# Mutational analysis of a nanobody designed against a DUF4258 protein

The target was a bacterial DUF4258 domain-containing protein.

Target sequence: MKNYQHFHEKIIELAKKHILYTPHAIRQMNSEKRMITTNDVEKVISGGRIIEDYPDDKRGHSCLMHAEINERHIHIVCAPKDNYVAIITAYVPDKEIWSNNFNTRIKK

Starting nanobody, numbered sequentially along the chain: QVQLQESGGGLVQAGDSLRLSCTTSGSIDDDYAMGWFRQAPGEEREFGASINWLDSTYYADSVKGRFTISRDNAKNTVYLQMNSLKAEDTAVYYCAAGQGYRLTRASGYRYWGQGTQVTVSS

Here is the predicted structure of the unmutated complex.
Amino acid sequence: MKNYQHFHEKIIELAKKHILYTPHAIRQMNSEKRMITTNDVEKVISGGRIIEDYPDDKRGHSCLMHAEINERHIHIVCAPKDNYVAIITAYVPDKEIWSNNFNTRIKK
Amino acid sequence: QVQLQESGGGLVQAGDSLRLSCTTSGSIDDDYAMGWFRQAPGEEREFGASINWLDSTYYADSVKGRFTISRDNAKNTVYLQMNSLKAEDTAVYYCAAGQGYRLTRASGYRYWGQGTQVTVSS
């Protein structure tokens, strides 16, 4: 069963308290190819969907989220912590890898 | 253009160790993971191991505990250390690169090397 509603609601509530960005995430977001803003990340958290779940990640339970923001698709990897959400990375998904809806990977 | 080149394959005996290398040329995005796959004759390509840009690693159950993936960014090289080799590890080993944080399926990989043969005699 791939119902992430409870986990997603937890992420949303924690993001209202605080969002912390790793140095890697900031570099990725500021890259010339991406220019992803903190506002974009907030919109992905609040209005996006969890498309992959990483319960055994060494950095704690994390997930991949997707939303379309301003006519482009954004993926973020994030983890809820005790009193904040950590943004591990953010990127624009590669059309050669992801399906047309960017929720699943292309099967070859 | 991104190109991947494997090296280090060969013929070894069961129980031996072997280290494969994969050197990347060209520019690869920081959101790409690197992986090793293998393919025995008549079989589909099988996931072995992957490492992402944050050095998080993932392994197929068949190699977990025996194989170790690692990265040397200064040399643009990814390694697969293979210990306690078995005859069933005989395959062509492929290095690959694809976009993803946890990337354990071939379909998520965009760039592929040409492969290096590993043969383990019993």

All structures and binding outcomes described here were predicted by computer, and none was measured.

## D31I/W53H

For the D31I/W53H mutant, binding was predicted to be worse than for the starting design, which remained the current lead. In CDR1, D31 had formed a salt bridge with target R34 and rested against target Y91. In CDR2, W53 had hydrogen-bonded to target H24 and lain against target H24 and T89. The mutant could not be placed reliably on the target, and neither mutation could be blamed separately.

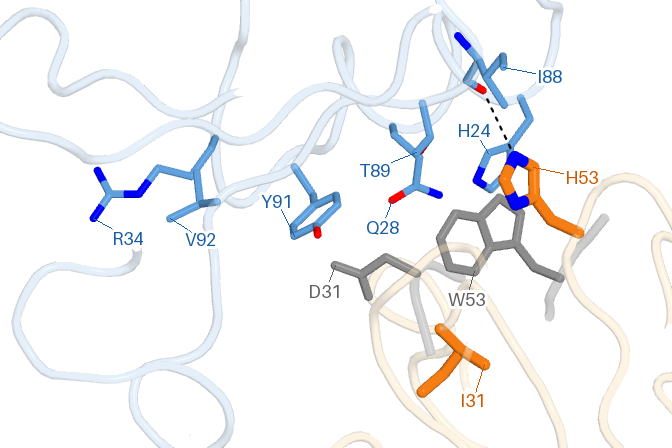
D31I/W53H near target H24, R34, T89 and Y91, with old side chains in gray, new ones in orange and target residues in blue. Dashes in these pictures mark polar contacts in a single prediction; the discussion ignores those that don't recur across predictions.

## Q99D

The Q99D mutant showed reduced predicted binding. Q99, in CDR3, had hydrogen-bonded to the backbone of target V92 and D94 and to target W98. The mutant's position on the target was uncertain, but aspartate is shorter, lacks the amide donor and would bring negative charge near target D94, so it probably could not sustain this network.

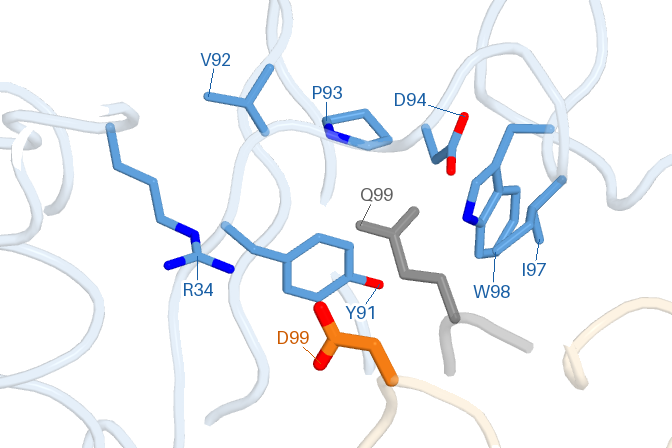
Q99D near target Y91, V92, P93, D94 and W98.

## R102I

R102I yielded a binder predicted to grip the target far more firmly, and it became the current lead. The CDR3 arginine had lain against target Y54, whereas isoleucine also contacted target D57, suggesting that a compact, branched side chain fitted better. In CDR1, D29 switched its salt bridge from target K33 to target R34, and D31 gained contacts with target H24 and Q28.

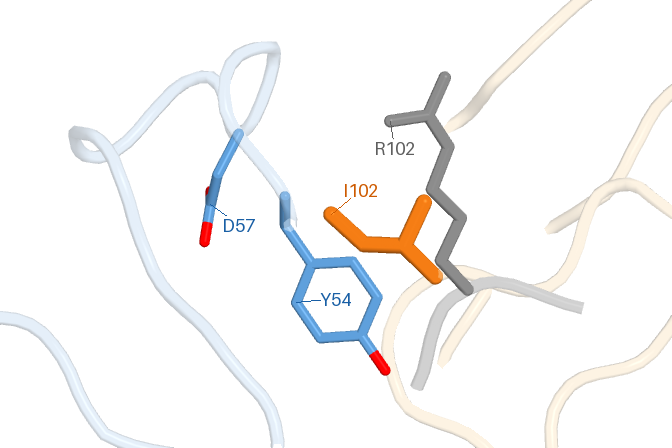
R102I beside target Y54 and D57.

## D31G

Modelling of D31G indicated impaired binding. D31 had formed a salt bridge with target R34, hydrogen-bonded to target H24 and T89, and contacted target Q28 and Y91. Glycine only grazed target H24 and Q28, and a new salt bridge between binder D30 and target R27 apparently did not compensate.

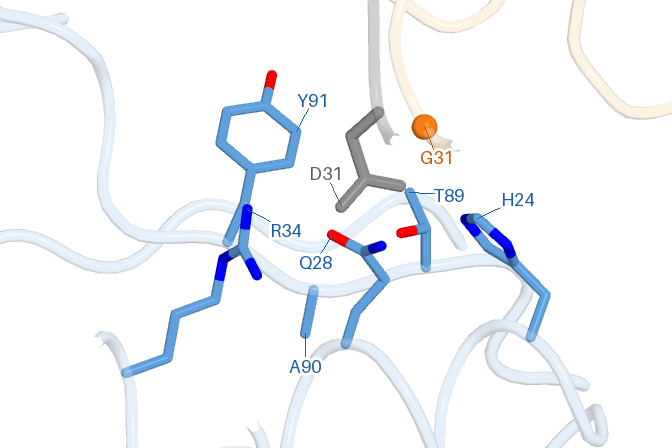
D31G near target H24, Q28, R34, T89 and Y91.

## G98Y/I102L

For G98Y/I102L, predicted binding was far worse. At CDR3 position 98, tyrosine merely exchanged a faint contact with target I97 for one with target R105. L102 kept the contact with target Y54 but lost target D57, and the CDR1 contacts gained with R102I disappeared. Either leucine's different branching or tyrosine's bulk could have been responsible.

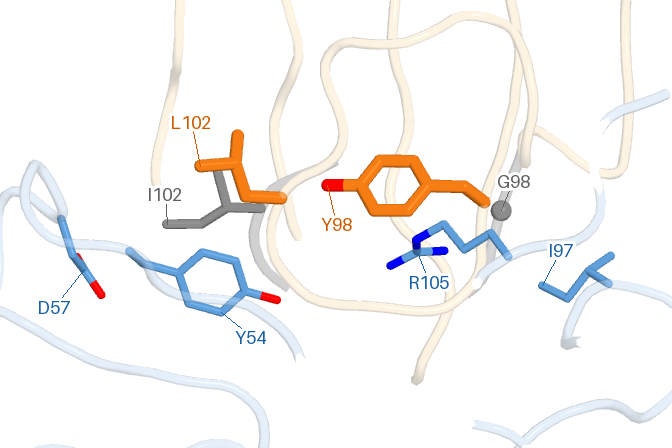
G98Y/I102L near target Y54, D57, I97 and R105.

## Y109N/R110K

The Y109N/R110K mutant showed essentially unchanged predicted binding and was not carried forward. Neither residue at CDR3 position 109 engaged the target steadily. K110 retained arginine's salt bridge with target D94 and contact with target I97, though not with target E96, suggesting that either positive side chain could serve at this acidic loop.

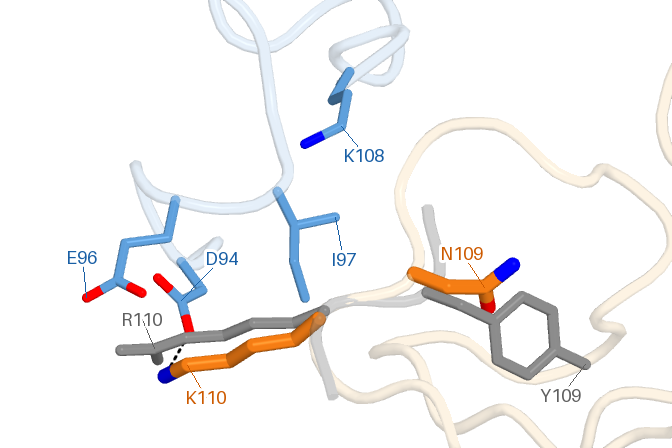
Y109N/R110K near target D94, E96, I97 and K108.

## Q99I/Y101K

Q99I/Y101K yielded a binder expected to hold the target far less firmly than the current lead. No reliable bound arrangement emerged. Isoleucine removed the hydrogen-bonding amide of Q99, while lysine replaced a CDR3 tyrosine that had nestled among target Y54, D57, V77 and I88 and hydrogen-bonded to that aspartate. Both losses were plausibly costly.

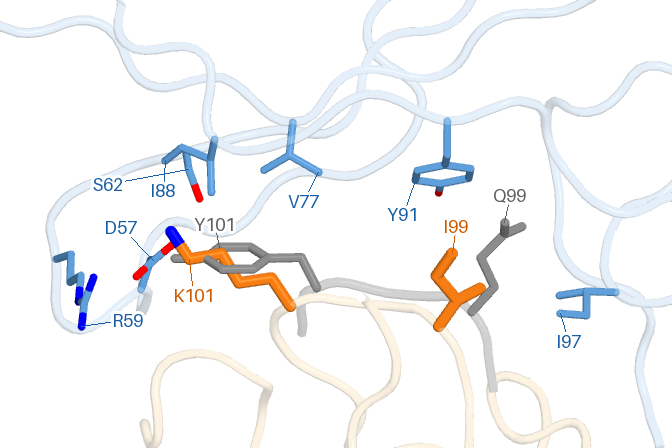
Q99I/Y101K near target D57, V77, I88, Y91 and I97.

## I102R/R110K

The prediction for I102R/R110K was impaired binding. Restoring R102 preserved contact with target Y54 but gave up target D57, and the earlier CDR1 gains were lost. K110 formed salt bridges with target D94 and E96. Since R102I alone had been strongly favorable, its reversal was the likelier cause.

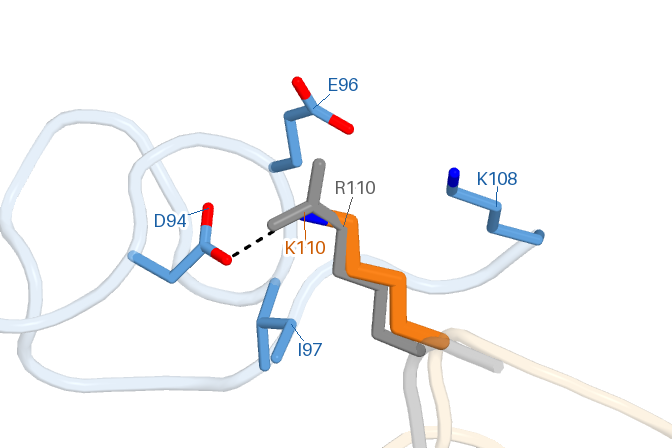
R110K near target D94, E96, I97 and K108.

## M34R/W53F

For M34R/W53F, predicted binding was better, and both mutations joined R102I in the current lead. F53 lost tryptophan's hydrogen bond to target H24 but lay against target I88 as well as H24 and T89, so the smaller ring may have fitted better. Binder position 34, in CDR1, made no lasting target contact before or after, although an indirect contribution remained possible. Binder D31 lost its hydrogen bond to target H24 and its packing against target T89 and Y91.

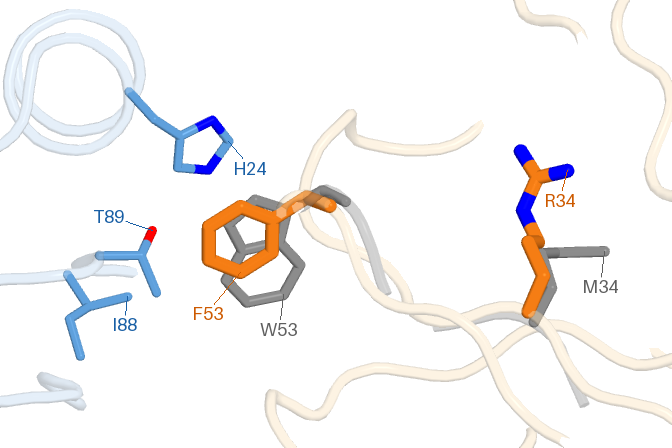
M34R/W53F with target H24, I88 and T89.

## Q99A

The Q99A mutant showed greatly reduced predicted binding. Alanine lost the hydrogen bonds to target V92, D94, W98 and R105 and the packing against target Y91 and P93, and only brushed target I97 and R105. Binder Y32 also lost its hydrogen bond to target D94. Glutamine's reach and neutral amide appeared to anchor this region.

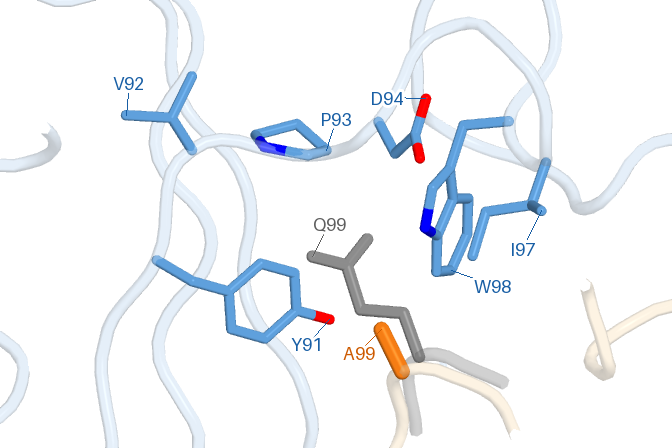
Q99A near target Y91, V92, P93, D94 and W98.

## D31G/A106R

D31G/A106R gave a binder predicted to grip more firmly, and both mutations entered the current lead. Glycine gave up the salt bridge with target R34 and the hydrogen bond to target T89, while binder D29 and D30 gained hydrogen bonds to target Q28. CDR3 position 106 had no stable target contact as either residue. D31G alone had been unfavorable in an earlier lead, so either R106 helped indirectly or D31, having already shed contacts, may have become easier to replace.

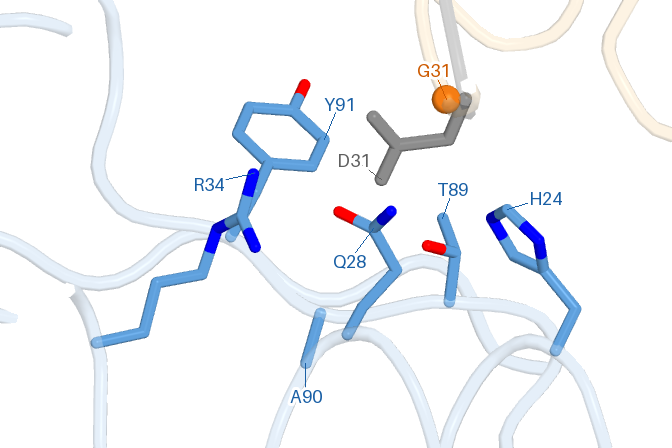
D31G near target H24, Q28, R34 and T89.

## L54I/Y109L

Modelling of L54I/Y109L indicated severely impaired binding. In CDR2, I54 kept leucine's packing and backbone hydrogen bond with target R59, and position 109 still only skimmed target K108. Binder G108 gained a backbone hydrogen bond with target I106, while binder R110 lost its packing against target D94. These small shifts did not explain so large a decline.

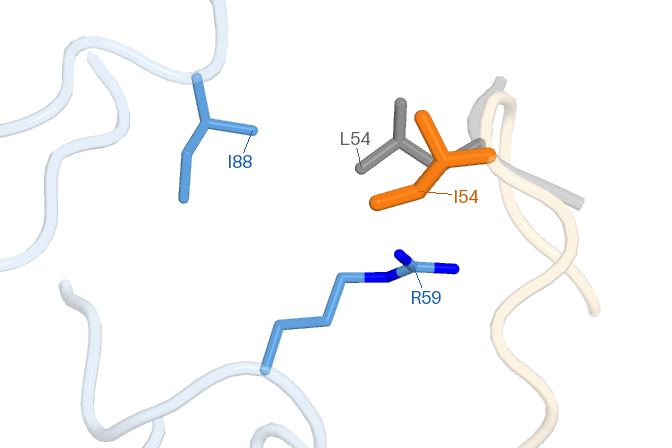
L54I beside target R59 and I88.

## Y32F/Y109L

For Y32F/Y109L, computed binding was far worse. In CDR1, F32 stayed against target I97 but lacked the hydroxyl that had bonded to target D94. L109 made no steady contact, and binder G108 and R110 changed as in the preceding mutant. The shared pattern cast suspicion on Y109L, although it was never tested alone.

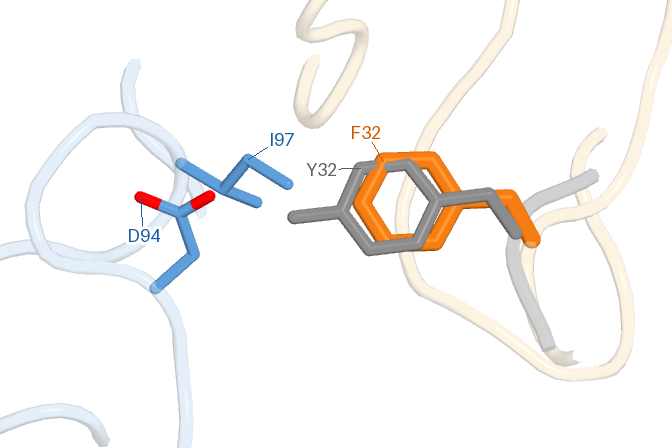
Y32F beside target D94 and I97.

## Y32W

The Y32W mutant showed about the same predicted binding and was not retained. Tryptophan lost the hydrogen bond to target D94 but lay against both that residue and target I97. The bond therefore seemed dispensable, at least when a larger ring supplied extra contact.

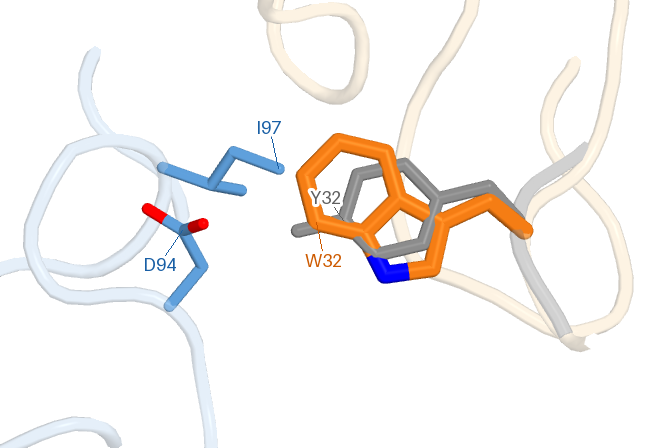
Y32W beside target D94 and I97.

## T57P

T57P yielded a binder expected to grip about as firmly as the current lead, which was kept. Threonine and proline alike made only glancing contact with target K58 from this CDR2 position. The backbone hydrogen bond from binder L54 to target R59 was lost at no evident cost.

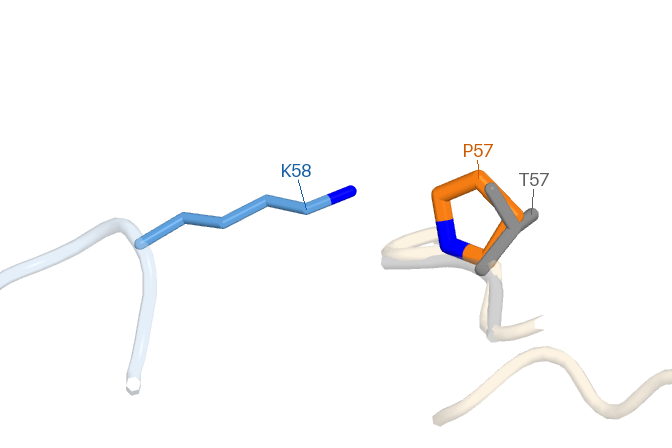
T57P beside target K58.

## S107Y/Y109A

The prediction for S107Y/Y109A was severely impaired binding. In CDR3, S107 had lightly touched target I97, R105, I106 and K107, and Y109 had grazed target K108. Tyrosine may have been too large for position 107, or alanine may have altered the loop's shape, but the modelled complex was too uncertain to tell.

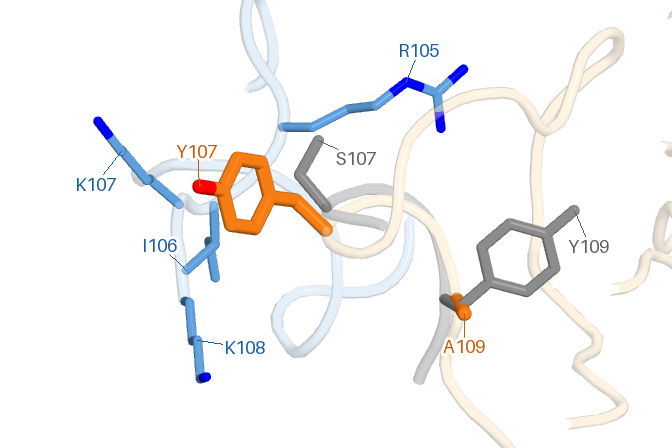
S107Y/Y109A near target R105, I106, K107 and K108.

## F53W/R110T

For F53W/R110T, modelled binding was far worse. W53 lost contact with target I88. The short, neutral T110 still reached target I97 but lost the salt bridge with target D94 and contact with target E96. Binder Y32 and Q99 also lost hydrogen bonds to target D94 and V92, respectively. Both mutations could have contributed.

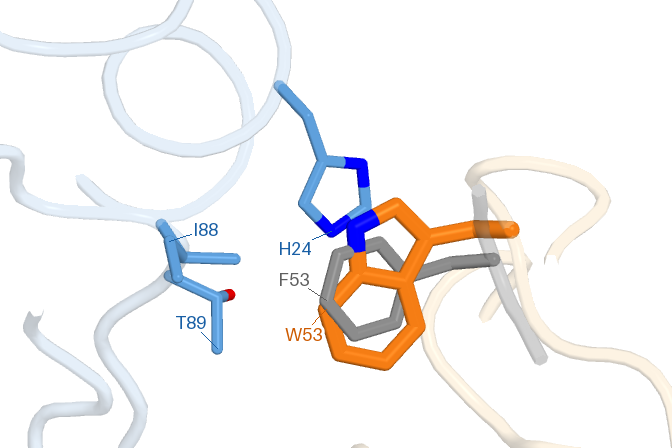
F53W near target H24, I88 and T89.

## L103A/Y109W

The L103A/Y109W mutant showed reduced predicted binding. These CDR3 positions lost their slight contacts with target R105 and K108, respectively. Binder Q99 shifted its packing from target P93 to target D94 and I97, and binder I102 lost target D57, suggesting an indirect effect on how the loop sat.

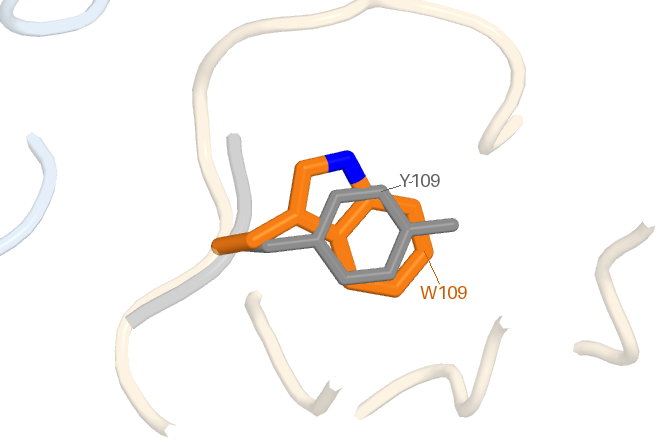
Y109W, with no target residue close enough to be drawn.

## D29Y

Modelling of D29Y indicated impaired binding. Tyrosine kept the hydrogen bond to target Q28 and rested against target Q28 and R34, but could not form aspartate's salt bridge with that arginine. Binder Y32 also lost contact with target I97. Negative charge appeared more useful here than added surface.

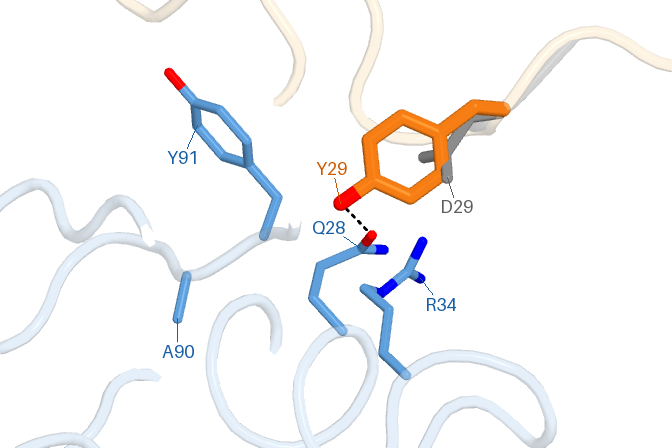
D29Y near target Q28, R34, A90 and Y91.

## Final design: D31G/M34R/W53F/R102I/A106R

The best design carried D31G/M34R/W53F/R102I/A106R. It was predicted to bind far better than the starting nanobody, and its interface was modelled with confidence.

Final sequence: QVQLQESGGGLVQAGDSLRLSCTTSGSIDDGYARGWFRQAPGEEREFGASINFLDSTYYADSVKGRFTISRDNAKNTVYLQMNSLKAEDTAVYYCAAGQGYILTRRSGYRYWGQGTQVTVSS

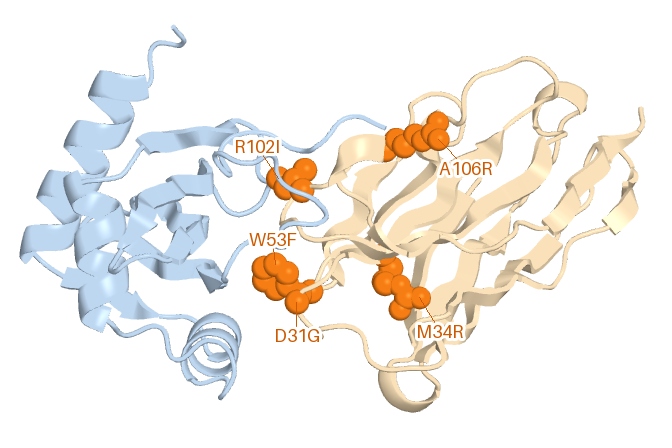
The final complex, with the target in pale blue, the binder in pale orange and side chains that differ from the start as orange spheres.

## What the predictions favored

CDR3 carried much of the modelled interface. The predictions favored glutamine at 99 for hydrogen bonding to target V92, D94 and W98, and isoleucine at 102 against target Y54 and D57. They were also consistent with a need for tyrosine at 101, among target Y54, D57, V77 and I88, and a positive side chain at 110 beside target D94. In the other loops, they favored aspartate at 29 opposite target R34 and tyrosine or tryptophan at 32 against target I97. The best design also placed phenylalanine at 53 against target H24, I88 and T89, and leucine at 54 against target R59.

M34R/W53F and D31G/A106R were supported only as pairs, and D31G alone had been unfavorable. The predictions argued most directly against shortening Q99, returning arginine to 102 or trading the charge of D29 for bulk. Paired mutations further suggested avoiding large residues at 98 and 107, leucine at 109 and a short neutral residue at 110.